# Shaping a minibinder for acylphosphatase-2

An arginine marks this site on acylphosphatase-2, from Theria, standing near the start of a helix just after a glycine-containing loop. The binder is an 88-residue helical miniprotein. Every structure and binding outcome here is computed, and none has been measured.

Target sequence: MSTAQSLKSVDYEVFGRVQGVCFRMYTEDEARKIGVVGWVKNTSKGTVTGQVQGPEDKVNSMKSWLSKVGSPSSRIDRTNFSNEKTISKLEYSNFSIRY

Starting binder: SEKEEFLDLVKRLYLLLKSFEKFVKKKKNGSEKDKKKLIKQIRNNFENMIRYVTEIAGEYLDEEYEIIMDDIMDEIFRDVKKLIRLLQ

In silico complex, binder last:
């Protein structure tokens, strides 16, 4: 049997200067480059929130981007990750921006 | 006025998009070096525009215009990606 990497799901919320800087579009680009699925949206309190799903190593790469990199003009003050769990199948077919 | 500033930003964004379209049409059959250079130029110019819009929105626009501007910026970003894809 081949070794299959477990699928993970994690929620996130990014705090800082993260709205008005195309954070959602850069998140979508990075998610698609890494190969993860899920969604991202702006919140009314000025944060960016969403969910990432995929193989564990790719989810970890996306978590690193969401906490350390962000969009070119953004300033990430902190990122909360929650509800991290193993899942049996992906719940999304792509990565999308929610409005 | 706030509405006039908002409309000026939107117009500037679409003018920039049109200029990218023109450059892409000129270089789509060029060398790989020329295409790679143009991709970098488009990305840099668009990132500069994002910073400009961010500064104006934060200084002049209320929250409703800022939300609408974010959505417009997402749409323009998608168009820029489509143009870059033509060079790849």
């Amino acid at each position: 049997m081949s070794t299959a990497q477990s699928l993970k799901s994690v929620d996130y919320e990014v705090f800082g200067r993260v709205q008005g800087v195309c954070f959602r579009m850069y998140t979508e680009d990075e998610a698609r480059k890494i190969g993860v699925v899920g969604w991202v949206k702006n919140t009314s309190k000025g944060t960016v929130t969403g969910q990432v799903q995929g193989p564990e190593d790719k989810v970890n790469s996306m978590k690193s981007w969401l906490s350390k990199v962000g969009s070119p003009s953004s300033r990430i003050d902190r990122t909360n990750f929650s509800n991290e769990k193993t899942i049996s199948k992906l719940e999304y077919s792509n990565f999308s921006i929610r409005y | 006025s706030e509405k006039e500033e908002f409309l000026d930003l939107v117009k500037r964004l679409y003018l920039l998009l049109k200029s990218f379209e023109k450059f892409v049409k000129k270089k789509k059959n060029g060398s790989e070096k020329d295409k790679k250079k143009l991709i970098k130029q488009i990305r840099n110019n668009f990132e500069n525009m994002i910073r400009y819009v961010t500064e104006i929105a934060g200084e002049y626009l209320d929250e409703e215009y800022e939300i609408i501007m974010d959505d417009i910026m997402d749409e323009i970003f998608r168009d820029v990606k489509k143009l870059i894809r033509l060079l790849q």

Each variant is built on the running best and compared with it. Replacements are always in the binder.

## Helix 3 and the target's Gly20 loop

Problem: What do D70E and K81R, both in helix 3, do together?

Solution: They come out far ahead in the prediction and are carried forward. Like Asp70, Glu70 hydrogen-bonds to the target's Gly20 backbone and Asn42, but it adds the Cys22 backbone and a salt bridge with Arg24. Arg81 keeps the salt bridge to target Asp29 and adds Glu28 and the Met25 backbone, though it nears the like-charged Arg32. This variant cannot divide the credit.

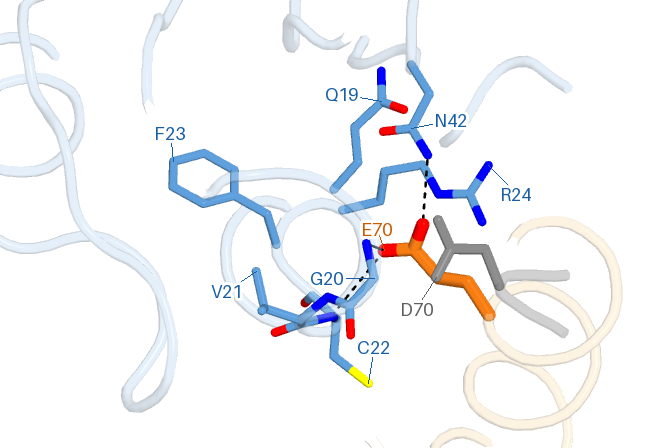
D70E beside Gly20, Cys22, Arg24 and Asn42, with the old side chain gray, the new one orange and target residues blue. Here and below, any dashes link polar atoms that lie close in one sampled model; some don't hold up in repeat predictions, and the text doesn't count them.

Problem: How does R78K, in helix 3, fare?

Solution: It is predicted to weaken binding. Lys78 still rests against the target's Met25 but lacks arginine's hydrogen bond to Tyr99, so keeping the charge seems insufficient.

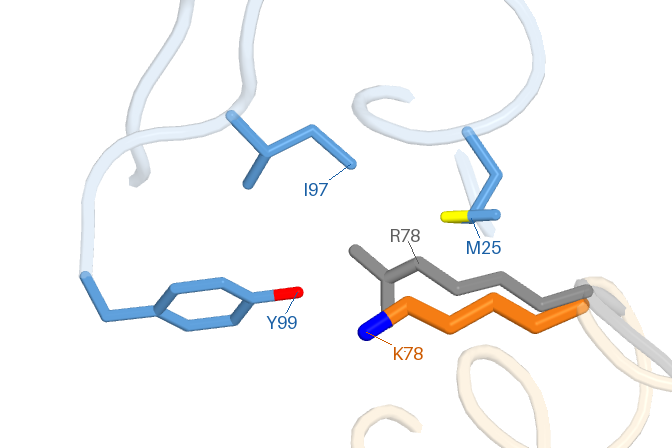
R78K with target Met25, Ile97 and Tyr99.

Problem: What follows from I67L, earlier in that helix?

Solution: The variant comes out ahead in the prediction and becomes the running best. Ile67 has no lasting contact, whereas Leu67 grazes the target's Gln19, Gly20 and Asn42, and binder Glu70 settles against Cys22. Leucine's shape, or its greater preference for helices, may help seat this stretch.

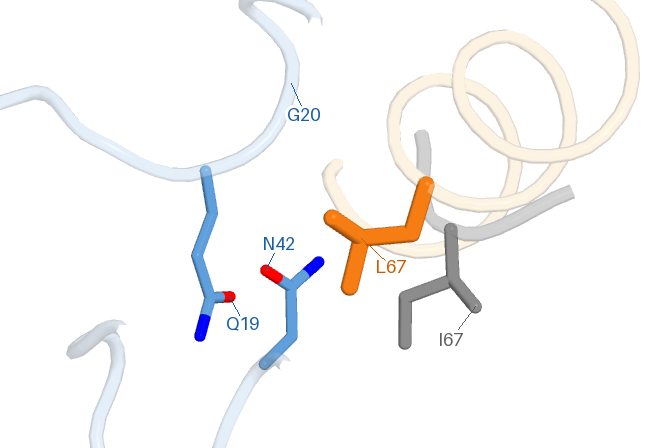
I67L with target Gln19, Gly20 and Asn42.

Problem: What happens when E70D restores the original aspartate?

Solution: Predicted binding weakens sharply. Asp70 holds the target's Gly20, Arg24 and Asn42 but loses the backbone hydrogen bonds to Val21 and Cys22. Glutamate's extra methylene probably carries the carboxylate deep enough to meet the loop's backbone amides.

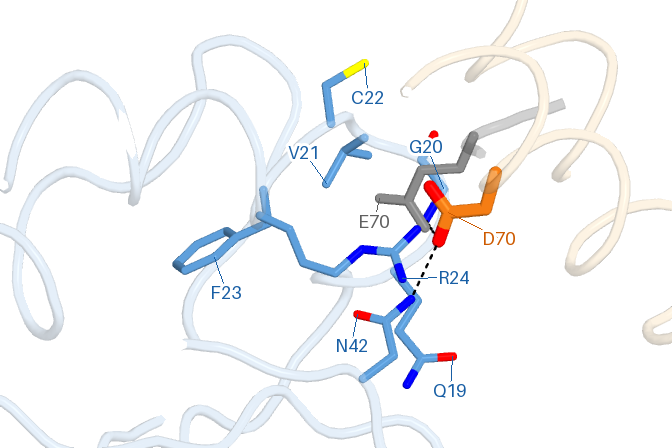
E70D with the target's Gly20, Val21, Cys22, Arg24 and Asn42.

## Helix 2 near the target's Pro72

Problem: Where does R51F, in helix 2, leave the design?

Solution: It falls far behind in the prediction. Arg51 lies against the target's Pro72, while Phe51 finds no steady partner. Binder Glu47 also loses Pro72, and Ile50 shifts from Cys22 toward Met25 and Tyr26, suggesting that the helix sits differently.

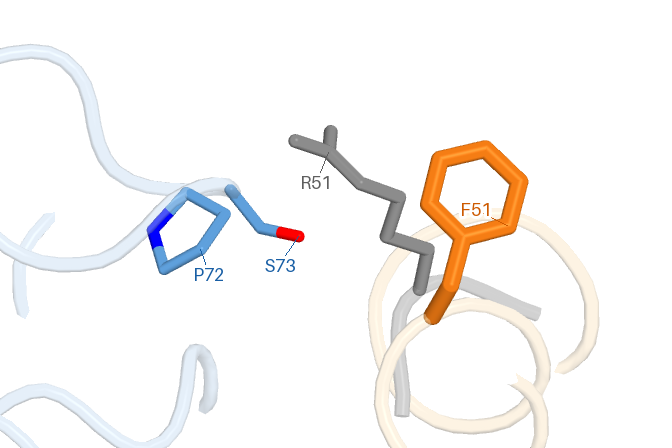
R51F with target Pro72 and Ser73.

Problem: What about R51L, paired with E66N in helix 3?

Solution: The pair is predicted to weaken binding. Leu51 keeps contact with the target's Pro72, so touching it is no guarantee. Glu66 brushes target Arg17, Gln19 and Gly20, but Asn66 brushes only Gly20. Either replacement could be responsible.

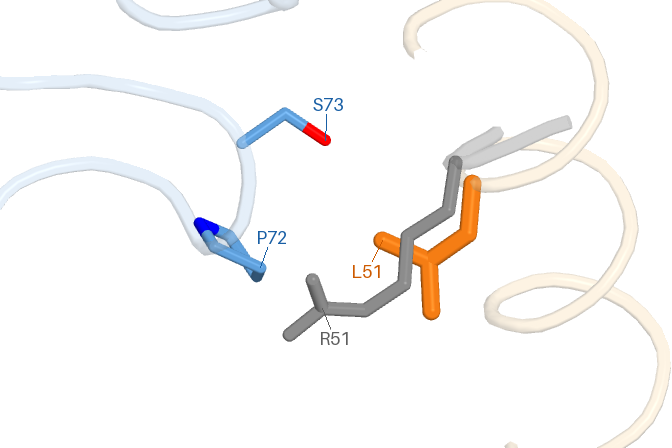
R51L with target Pro72 and Ser73.

Problem: How do R51K and the helix 3 reversal L67I compare?

Solution: Together they come out behind in the prediction. Lys51 only skims the target's Pro72 and Ser73, and Ile67 gives up leucine's light contacts. Undoing I67L could alone explain the loss, leaving lysine's effect uncertain.

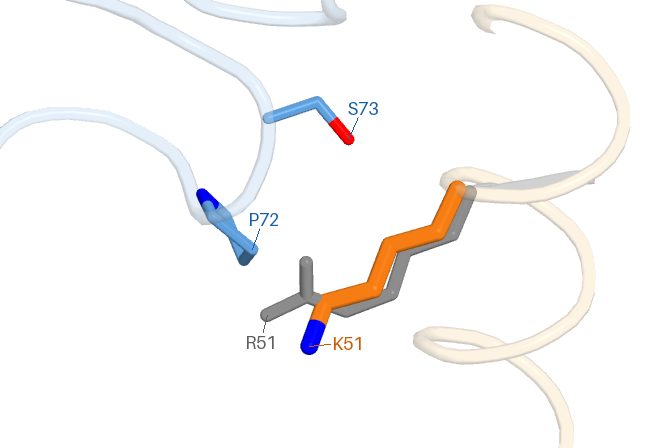
R51K with target Pro72 and Ser73.

## The surface around the target's Met25

Problem: What is the effect of L67I with F77M, both in helix 3?

Solution: This variant lands far behind in the prediction. Phe77 normally covers the target's Met25, Tyr26 and Asp29, and flexible methionine may fill that space poorly. However, the binder cannot be placed reliably, so the new contacts are unknown, and Leu67 is lost too.

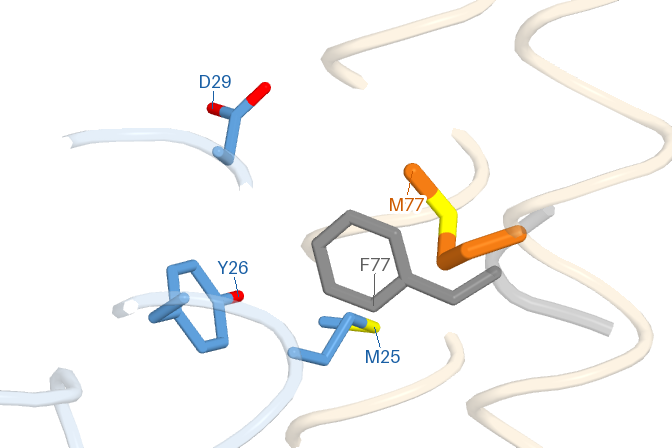
F77M with target Met25, Tyr26 and Asp29.

Problem: What does E47F bring to helix 2?

Solution: It is predicted to strengthen binding and joins the running best. Glu47 touches the target's Pro72, whereas Phe47 lies against Met25 and Tyr26, a greasy surface that plausibly suits an aromatic ring. Binder Phe46 also reaches Met25, and Arg43 gains a salt bridge to Asp29 while nearing the positive Lys33. Helix 3 gives up some contact with Met25 and Tyr26.

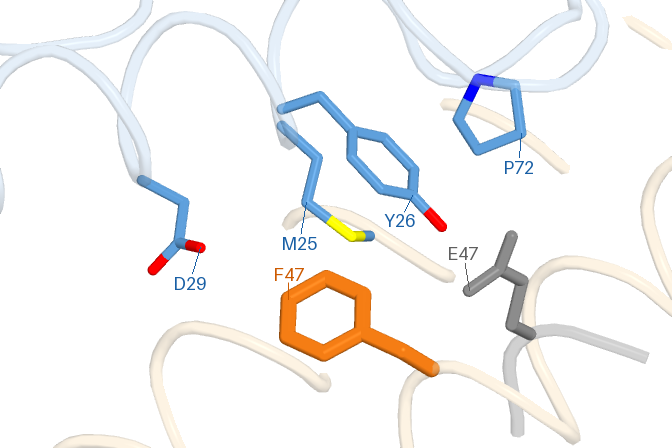
E47F with target Met25, Tyr26, Asp29 and Pro72.

## The binder's outer positions and the target's helix

Problem: Does the charge reversal E63K, in helix 3, matter?

Solution: Predicted binding weakens. Neither Glu63 nor Lys63 has a steady target contact, so the contacts do not explain the result.

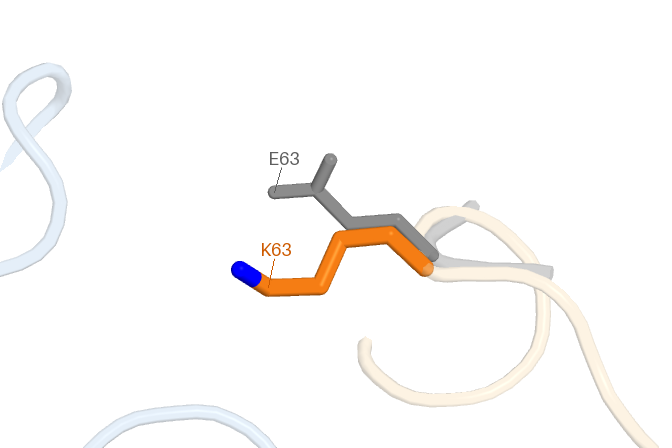
E63K, with no target residue close enough to draw.

Problem: Does E59A, in helix 2, matter?

Solution: The prediction is essentially unchanged, and the running best stays. Neither side chain engages the target.

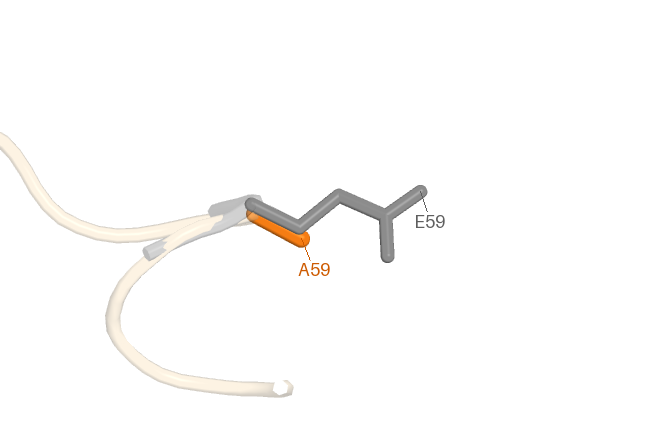
E59A, with no target residue near enough to show.

Problem: How does G58L in helix 2 combine with F77Y in helix 3?

Solution: The combination is predicted to weaken binding greatly. Unlike glycine, Leu58 reaches the target's Arg17 and Val21. Tyr77 keeps Met25 and Asp29, adds Tyr26 and hydrogen-bonds to Asp29. Yet binder Arg43 loses Asp29 and Phe46 leaves Met25, so the added bulk at either position may displace helix 2.

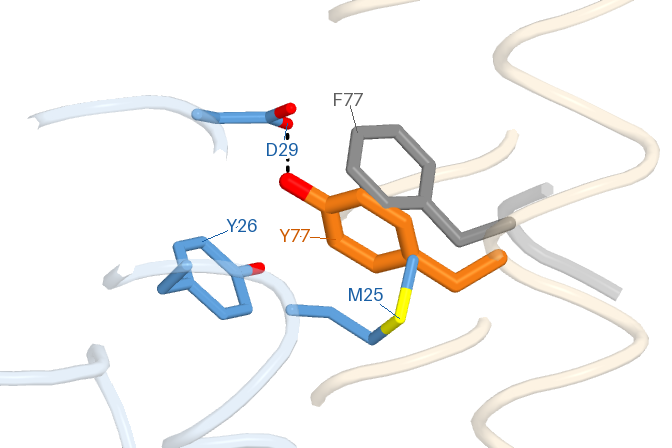
F77Y with target Met25, Tyr26 and Asp29, the old binder laid onto the new pose.

Problem: What does R43K do in helix 2?

Solution: It comes out far behind in the prediction. Arg43 forms a salt bridge with the target's Asp29, but Lys43 makes no lasting contact, perhaps for lack of arginine's reach and forked tip. Binder Glu70 also trades its backbone bond to Val21 for one to Phe23.

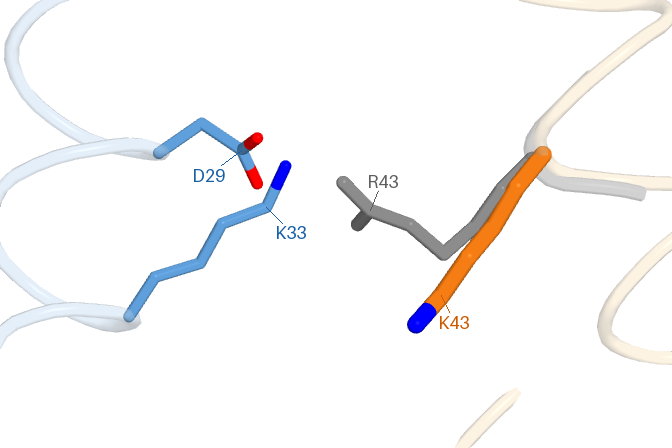
R43K with target Asp29 and Lys33.

Problem: What comes of E4D in helix 1 with N45E in helix 2?

Solution: The pair comes out about level in the prediction and is not kept. Neither position engages the target, before or after.

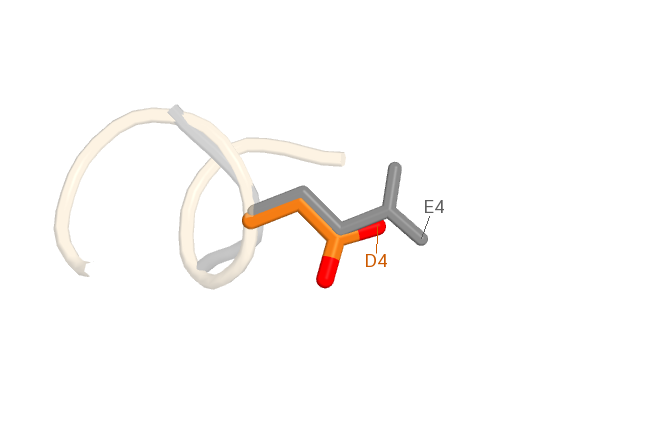
E4D, with no target residue in drawing range.

Problem: How does F77Y, in helix 3, behave alone?

Solution: It is predicted to weaken binding substantially. The ring stays on the target's Met25 but leaves Asp29 for Glu28 and Ile97. Binder Glu70 loses its Val21 bond, Asp71 loses Tyr99, and Asp74 loses Ile97. Both tyrosine variants rearrange other contacts, suggesting that the hydroxyl is hard to accommodate.

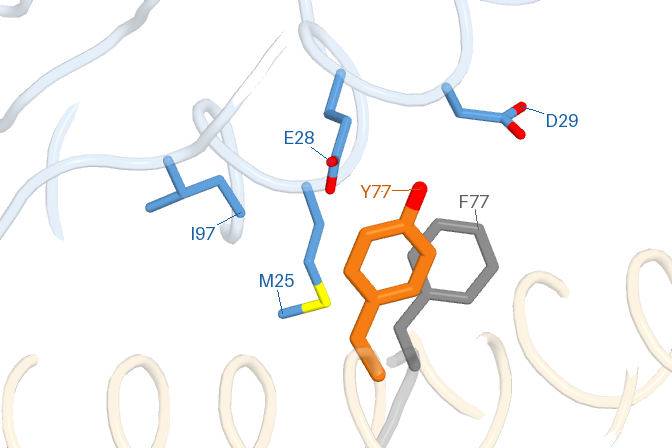
F77Y with target Met25, Glu28, Asp29 and Ile97.

Problem: What does R78M change in helix 3?

Solution: The design drops far behind in the prediction, and no dependable bound arrangement emerges. Arg78 only grazes the target's Tyr99 in the running best, so contacts hardly explain a loss this large. Methionine lacks both its charge and its hydrogen-bond donors.

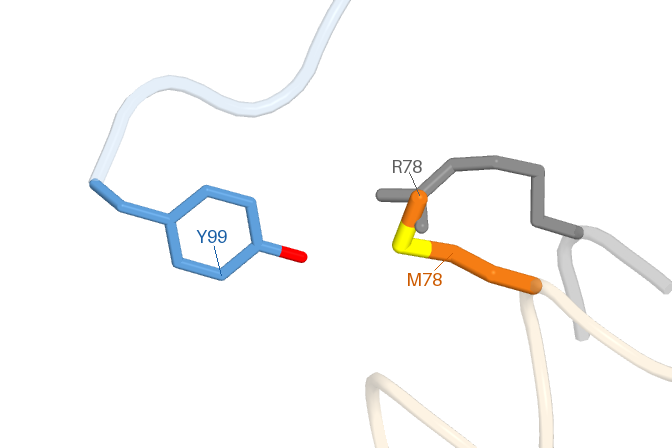
R78M with target Tyr99.

## The whole interface

The overall best carries E47F, I67L, D70E and K81R. It comes out far ahead of the start in the prediction, with a confidently modelled interface.

Final binder: SEKEEFLDLVKRLYLLLKSFEKFVKKKKNGSEKDKKKLIKQIRNNFFNMIRYVTEIAGEYLDEEYELIMEDIMDEIFRDVRKLIRLLQ

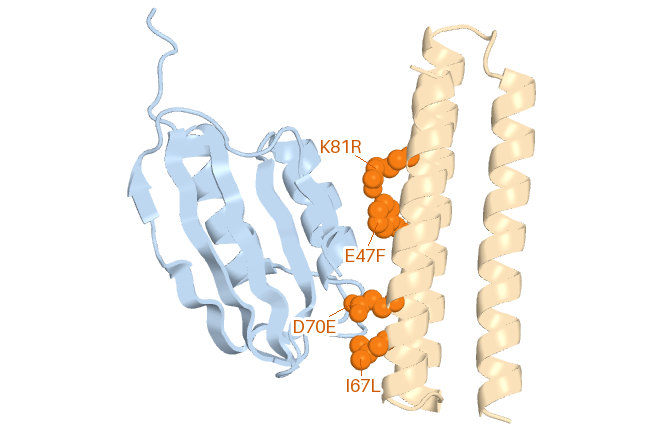
The final complex, target pale blue and binder pale orange, with side chains that differ from the start as orange spheres.

The predictions favor an acidic cluster around the target's Arg24. Binder Glu70 has the length to bond with the backbone from Gly20 to Cys22, while Asp71 and Asp74 add salt bridges to Arg24 and meet Tyr99. Nearby, leucine is preferred to isoleucine at position 67.

They also favor nonpolar cover for the target's Val21, Cys22, Met25 and Tyr26, supplied by binder Phe46, Phe47, Ile50, Thr54, Met73 and Phe77. Arginines line the rim: Arg43 pairs with target Asp29, Arg81 pairs with Glu28 (though K81R is never tested alone), Arg51 lies against Pro72, and Arg78 sits near Tyr99.

The predictions argue against aspartate at binder position 70, tyrosine at 77, phenylalanine at 51, lysine at 43 or 63, and lysine or methionine at 78. At this site, they favor side chains whose reach and shape fit as well as their charge.